The target is stage II sporulation protein E from Chloroflexota. Its binding site consists mostly of loops, where glycines and exposed backbone lie among hydrophobic side chains and several arginines.

Target sequence: MAALRHGIAHRPKRGEQVSGDAYVIAEADGAVTIGLVDGLGSGEAAAEASRRAVRCITLNSTADLRELVTRCHEELRGTRGAVMALLRINPKAETVSFVGVGNIGIYAWSAEPIRPVSRGGIVGHYRLPALREFTYHYTPGDLFVLYSDGVADGLIADKDLPALGRIDPQAMADIIAQRYGVEHDDVTVITVC

The starting design is a 63-residue minibinder that meets this site with two helices: SKKLSEEEKELVVKAYKILNKLIHKIFEDLLDKFDIEDKSILEKMYDSIPDKLEEEFEEYMKR

Backbone model:
């Protein structure tokens, strides 16, 4: 069984020293959990929210995805909050699961239709909305991208990306950030194949 | 009712994502521009609009 590979492109907006985005890739119990967190606002306050969320996800990485978001919601109280997306791939179980709150982008180039969507809301602020976990059949070779809102959705129509990503996820992530990332926002791209 | 093709389902997903991004942007701007002392208004807005949008999305995807 081939191990999952990933690529990460990650940089702050122009004029900032830290990104308000954070990410995590955690392996546990034969599954890989990928998280992308975008703290609301900019600079250090946003970065603190996203770091707290990533720490929570890391420390609880075997919990159900909805439970992870619920725990993050409590950990982010007192911050401006964050949006996040969690993707869990279990190659042996042939499953992929997703939970998203807010506007983190997700797309799949997959053998079977995989079309998860995020629920509106902000983690750590107000009442956490009802969460929906999407679960799909995973096929080896399925390719996923998670991206923060500093990345334009035009990447989905770029016909060259899927073939590249299946060979070199890091190169795919770098090209997405270069072509579709905007200077006035934090950029994070995570590719997984 | 008529069953949606896979292409039509892709369009519904795209529309949902655009609307969700717009709603989030408006909410984030309101949060930034107001010193929030009456959270009940923002809570009602962010609870009801995304819930309704998700309900309609799920109904379309079942077709």
């Amino acid at each position: 069984m081939a191990a999952l590979r990933h690529g990460i492109a990650h940089r702050p907006k122009r004029g900032e020293q830290v990104s308000g985005d954070a990410y995590v890739i955690a392996e546990a119990d034969g599954a890989v959990t990928i998280g992308l967190v975008d703290g609301l606002g900019s600079g250090e306050a946003a970065a603190e929210a996203s770091r707290r969320a990533v720490r929570c996800i890391t420390l609880n990485s075997t919990a159900d995805l909805r439970e992870l978001v619920t725990r993050c919601h409590e950990e982010l109280r007192g911050t401006r909050g964050a949006v996040m997306a969690l993707l869990r791939i279990n190659p042996k179980a042939e499953t992929v699961s997703f939970v998203g709150v807010g506007n983190i982008g997700i797309y799949a180039w997959s053998a079977e239709p995989i079309r998860p969507v995020s629920r509106g809301g902000i983690v750590g602020h107000y009442r956490l909305p009802a969460l929906r976990e999407f679960t799909y059949h995973y096929t080896p070779g399925d390719l996923f991208v998670l991206y923060s809102d500093g990345v334009a959705d035009g990447l989905i129509a770029d016909k060259d990306l899927p073939a590249l990503g299946r060979i070199d996820p890091q190169a795919m992530a770098d090209i997405i950030a270069q072509r579709y990332g905007v200077e006035h926002d934090d950029v994070t791209v995570i590719t997984v194949c | 009712s008529k069953k949606l093709s896979e292409e039509e389902k892709e369009l519904v997903v795209k529309a949902y994502k655009i609307l969700n991004k717009l709603i989030h942007k408006i909410f984030e701007d309101l949060l930034d521009k107001f010193d929030i002392e009456d959270k009940s208004i923002l809570e009602k807005m962010y609870d009801s609009i995304p819930d309704k949008l998700e309900e309609e999305f799920e109904e379309y995807m079942k077709r």

None of these binders has been made or assayed; all structures and outcomes are computed. Each variant applies one or more swaps to the baseline, the best design so far.

## Variant 1

In the first helix, Lys9 grazes the target's Arg115, Phe27 rests on its Ile122, and Glu28 on its Leu40. Are Lys9Asp, Phe27His and Glu28Thr together likely to harm binding?

Result: Yes, likely very harmful. The binder has no reliable placement. Lost hydrophobic packing may contribute, but no single swap can be blamed.

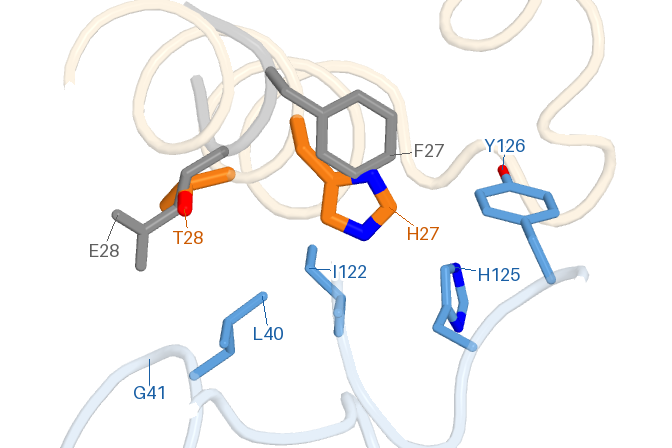
Phe27His and Glu28Thr overlaid on the earlier pose near target Leu40 and Ile122, with old side chains gray, new ones orange and target residues blue. Only one of the repeated predictions is pictured each time, with dashes for its possible hydrogen bonds; the text goes by what most predictions agree on, which may be fewer bonds.

## Variant 2

Lys21, in the first helix, forms a salt bridge with the target's Asp153. Does Lys21Pro hurt predicted binding?

Result: Yes, badly. No convincing complex emerges, probably because proline, which lacks a backbone amide hydrogen, disrupts the helix.

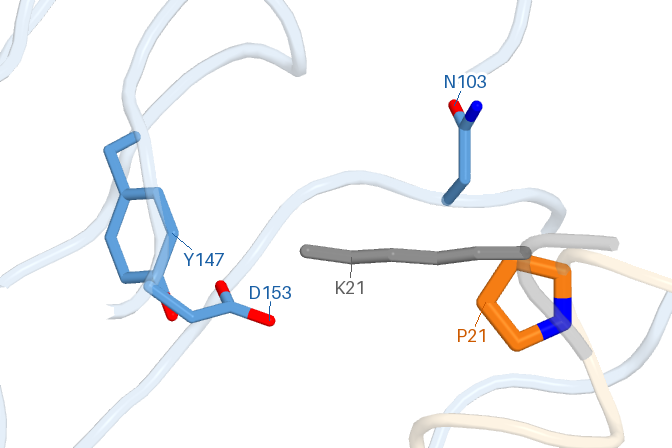
Lys21Pro beside target Asn103, Tyr147 and Asp153.

## Variant 3

Asn20, in the first helix, hydrogen-bonds to the backbone of target Gly102. In the second, Glu43 has no lasting contact and Phe57 lies against target Val117. Would Asn20Gln, Glu43Asp and Phe57Arg improve on the baseline?

Result: No, a large predicted setback, with the binder's position uncertain. Glutamine may be too long for the backbone bond, or arginine too polar for the valine.

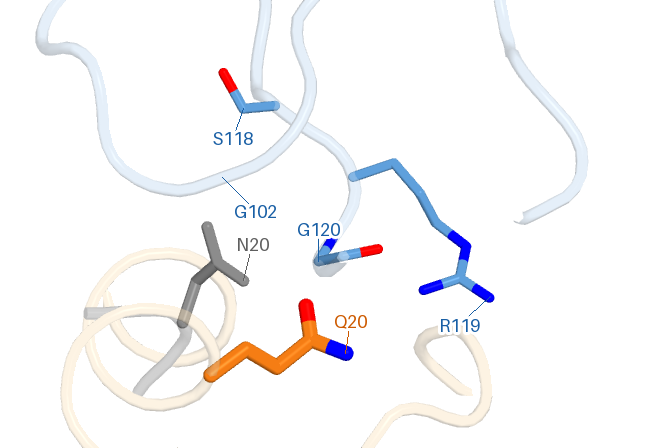
Asn20Gln overlaid on the earlier pose near target Gly102 and Gly120.

## Variant 4

Glu54, in the second helix, pairs with the target's Arg119. Does Glu54Phe leave predicted binding intact?

Result: Yes, and improves it, giving a new baseline. The ring packs against target Val117, Arg119, Arg132 and Phe134. Covering this patch, arginine stems included, seems worth more than the salt bridge.

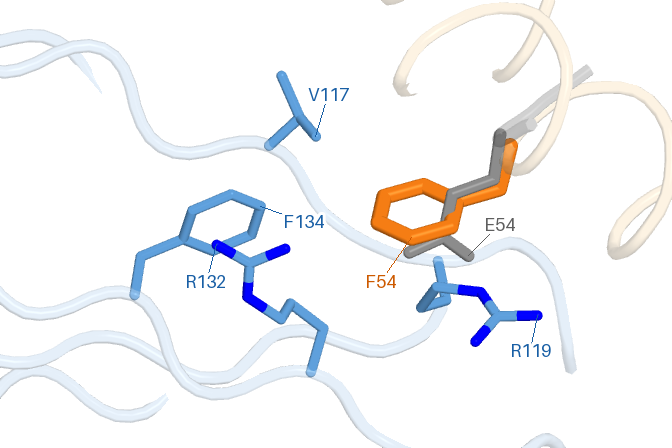
Glu54Phe among target Val117, Arg119, Arg132 and Phe134.

## Variant 5

Lys21 still pairs with the target's Asp153. Is Lys21Arg likely to harm binding?

Result: No, likely neutral, so the baseline stays. Arginine keeps the charge but only brushes target Asn103 and Asp153, suggesting that a firm salt bridge here is dispensable.

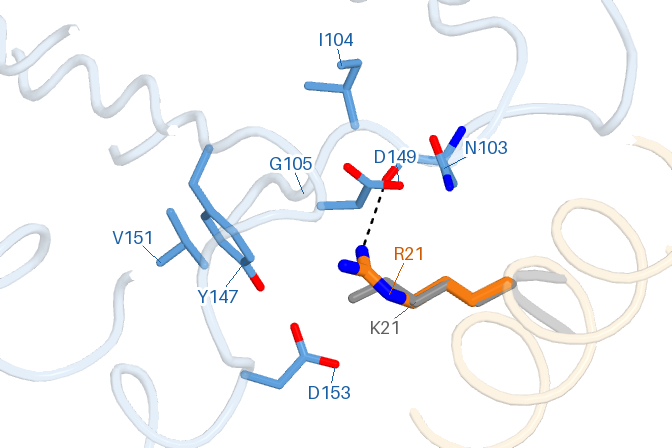
Lys21Arg near target Asn103, Tyr147 and Asp153.

## Variant 6

Lys21 bridges to target Asp153, and Asp51, in the second helix, to target Arg119. The binder's loop residue Ile36 has no regular partner. Do Lys21Leu, Ile36Val and Asp51Glu hurt predicted binding?

Result: Yes, they do. Leu21 leans on target Asn103, Val36 stays unengaged, and Glu51 hardly reaches target Arg119 and Pro129. Losing both salt bridges at once may be the cost.

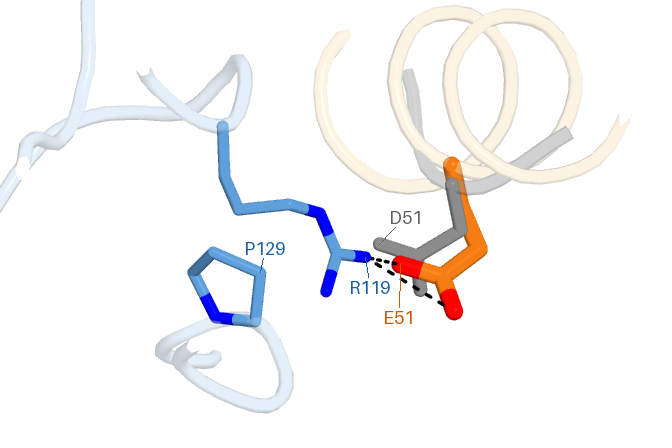
Asp51Glu beside target Arg119 and Pro129.

## Variant 7

Glu10, in the first helix, forms a salt bridge with the target's Arg115. Would Glu10Trp improve on the baseline?

Result: No, it is predicted to be a lateral change and is not kept. Tryptophan lies against target Tyr107 and Arg115, perhaps offsetting the lost bridge. The binder's Lys9 also comes up against that like-charged arginine.

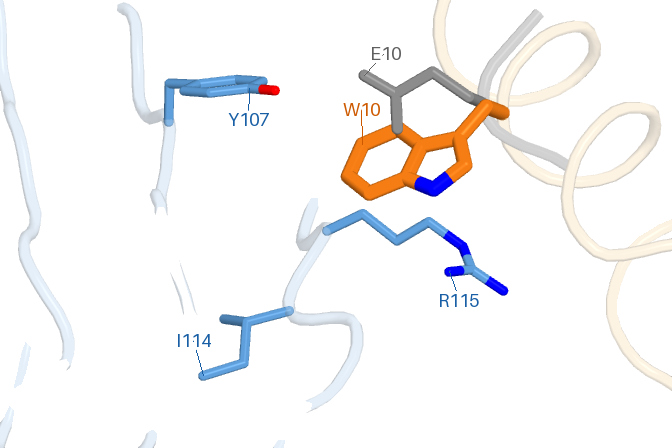
Glu10Trp with target Tyr107, Ile114 and Arg115.

## Variant 8

Lys9 grazes target Arg115, His24 in the first helix touches target Asn103 and Ile122, and Asp51 pairs with target Arg119. Do Lys9Arg, His24Arg and Asp51Trp leave predicted binding intact?

Result: No, they impair it severely. Arg9 packs against target Arg115, Arg24 bridges to target Asp38, and Trp51 meets target Gly120. However, the binder shifts, and its Tyr16 and Lys17 lose their hydrogen bonds to target backbone, which may outweigh the gains.

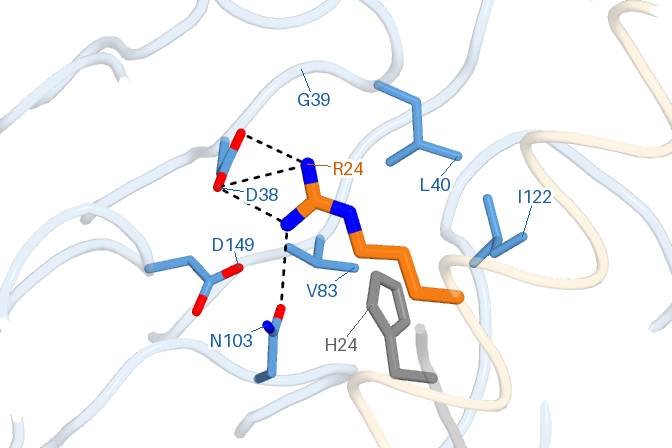
His24Arg among target Asp38, Leu40, Val83 and Asn103.

## Variant 9

Glu10 and Asp51 pair with target Arg115 and Arg119. Tyr46, in the second helix, bonds to the target's Gly121 backbone and touches its Ile122 and Tyr126. Are Glu10Asn, Tyr46Pro and Asp51His likely to harm binding?

Result: Yes, likely very harmful, leaving no dependable pose. Proline may distort the helix, though a ring and two charges disappear too.

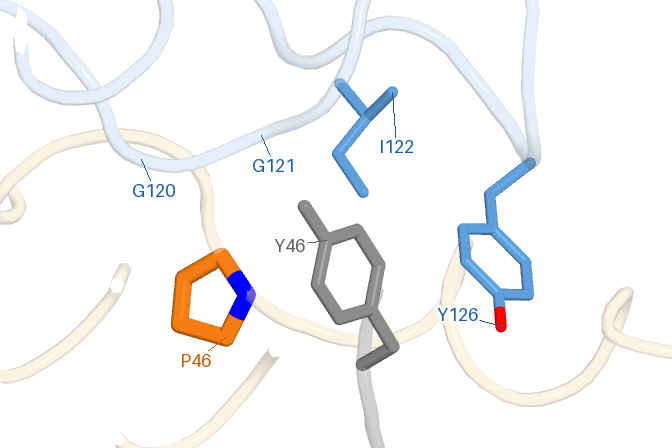
Tyr46Pro overlaid on the earlier pose near target Gly121, Ile122 and Tyr126.

## Variant 10

Glu10 and Val13 both contact target Arg115, while Asp47, in the second helix, skims target Tyr126 and Arg127. Do Glu10Asp, Val13Thr and Asp47Tyr hurt predicted binding?

Result: No, they help, and all three enter the baseline. Asp10 and Thr13 preserve the old contacts. Tyr47 settles against target Tyr126 and Arg127 and bonds to the target's Ile122 backbone. That may explain the gain, though the swap is not tried alone.

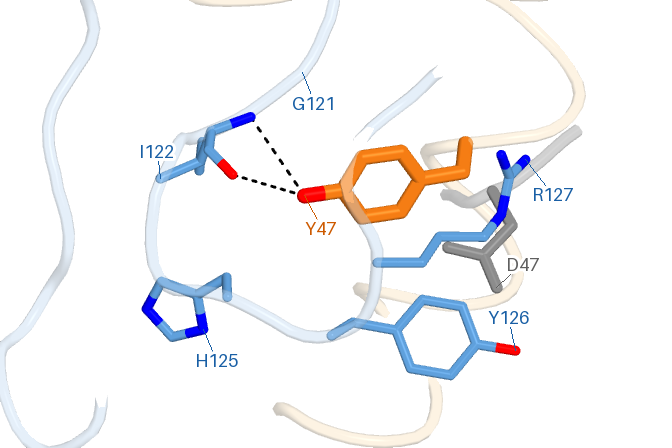
Asp47Tyr beside target Ile122, Tyr126 and Arg127.

## Variant 11

His24 touches target Asn103. In the second helix, Glu43 now contacts target His125 and Tyr126, and Pro50 sits on target Gly120. Would His24Phe, Glu43Ile and Pro50Ala improve on the baseline?

Result: Yes, a predicted improvement, and all are carried forward. Phe24 reaches target Leu40, Val83, Asn103 and Ile122. Ile43 rests on target Tyr126, and Ala50 keeps the glycine contact. Fuller hydrophobic packing and a more regular helix could both contribute.

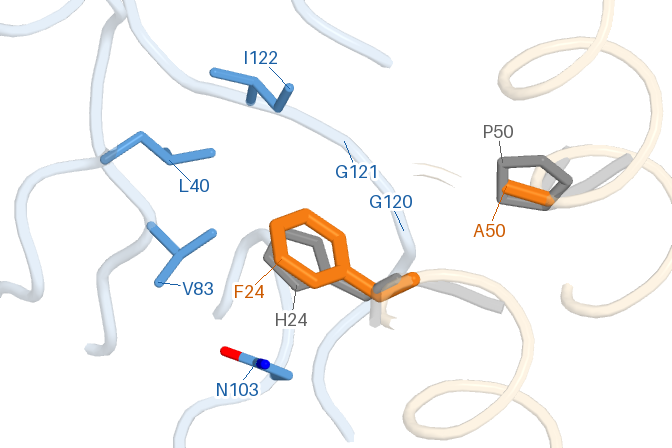
His24Phe and Pro50Ala with target Leu40, Val83, Gly120 and Ile122.

## Variant 12

Tyr47 bonds to the backbone of target Ile122 and Arg127, Ala50 faces target Gly120, and Phe54 covers the patch around target Phe134. Do Tyr47Phe, Ala50Met and Phe54Leu leave predicted binding intact?

Result: No, they impair it. Met50 still meets the glycine, but Phe47 touches only target Arg127, and Leu54 only target Arg119. The missing hydroxyl and reduced packing are plausible causes.

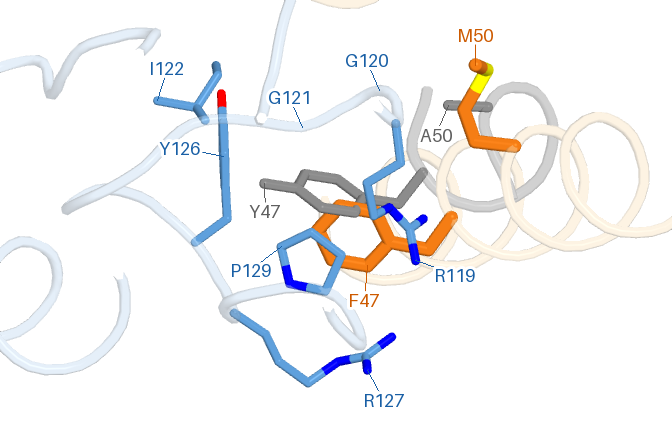
Tyr47Phe and Ala50Met near target Gly120, Ile122 and Arg127.

## Variant 13

Phe57 lies against the target's Val117. Is Phe57Tyr likely to harm binding?

Result: No, likely neutral, and phenylalanine stays. Tyrosine makes the same contact, so its hydroxyl apparently adds little.

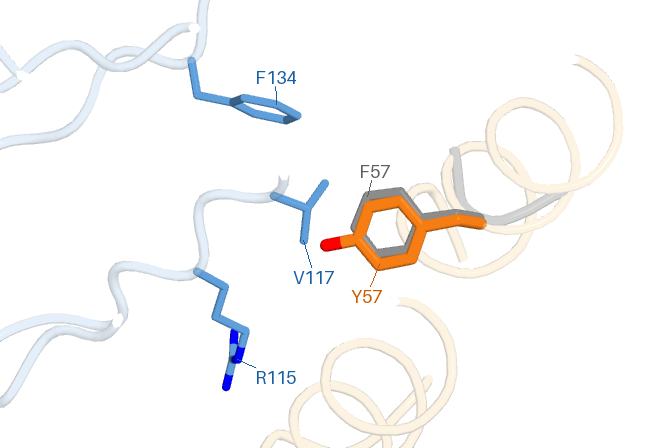
Phe57Tyr with target Arg115, Val117 and Phe134.

## Variant 14

Glu6, in the first helix, pairs with target Arg115. In the second, Glu58 pairs with target Arg132, part of the patch under the binder's Phe54. Do Glu6Met, Phe54Ala and Glu58Gln hurt predicted binding?

Result: Yes, they do. Met6 loses steady contact, and binder residues 9, 10 and 13 also release target Arg115. Ala54 touches only target Arg119, which Gln58 just grazes. Lost charge pairing and packing may share the blame.

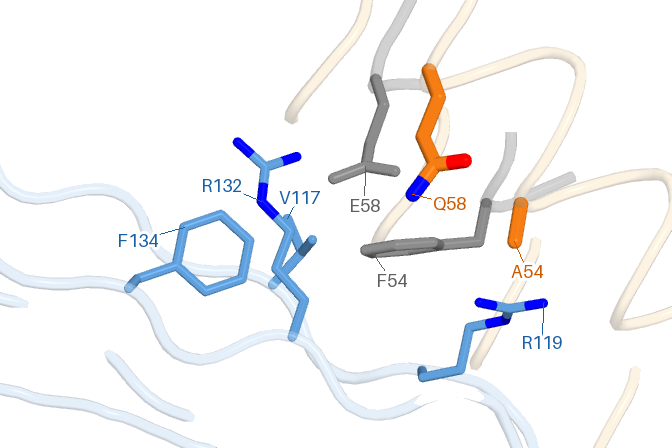
Phe54Ala and Glu58Gln near target Val117, Arg119, Arg132 and Phe134.

## Variant 15

Lys17, in the first helix, bonds to the target's Ile106 backbone and lies along its Val117. Would Lys17Gln improve on the baseline?

Result: No, the prediction is a lateral change, so lysine stays. Glutamine keeps both contacts, suggesting that the charge is unnecessary.

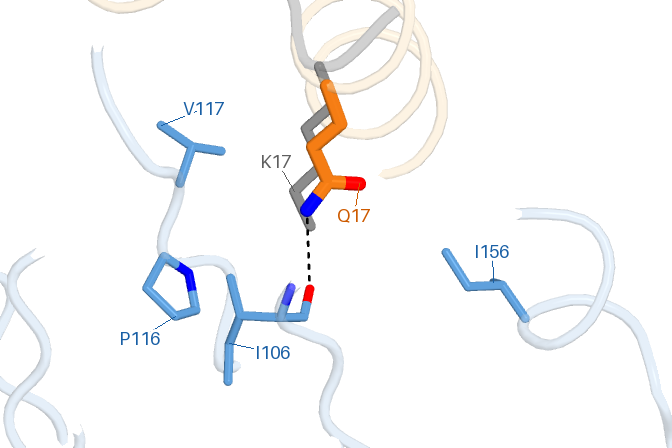
Lys17Gln beside target Ile106 and Val117.

## What the target wants

The best design is variant 11, predicted to bind far better than the start. It carries Glu10Asp, Val13Thr, His24Phe, Glu43Ile, Asp47Tyr, Pro50Ala and Glu54Phe.

Final sequence: SKKLSEEEKDLVTKAYKILNKLIFKIFEDLLDKFDIEDKSILIKMYYSIADKLFEEFEEYMKR

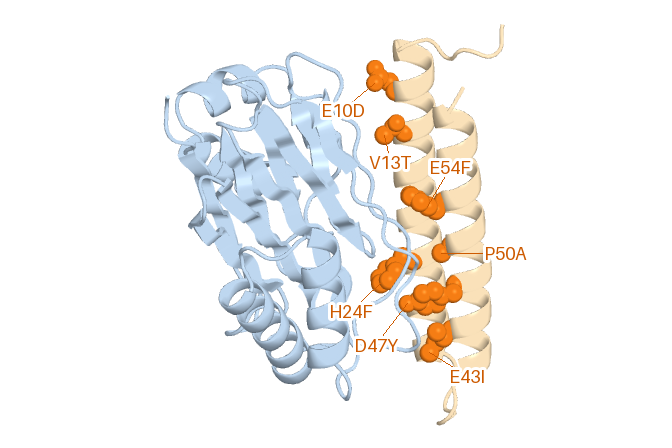
The final complex, with the target pale blue, the binder pale orange and changed side chains as orange spheres.

The predictions favor aromatic rings on the target's hydrophobic patches. Phenylalanine at binder position 54 has the clearest support. Phe24 and Tyr47, whose hydroxyl can reach target backbone, are supported only within combined swaps, as are Ile43 and Ala50. Position 57 accepts phenylalanine or tyrosine.

Around these, the favored design keeps Tyr16, Lys17, Asn20 and Tyr46 hydrogen-bonded to target backbone, with acidic residues at 6, 10, 32, 51 and 58 facing target arginines. The predictions discourage new prolines within the helices, and combinations that shrink residue 54, shed several salt bridges or shift the binder off its backbone hydrogen bonds.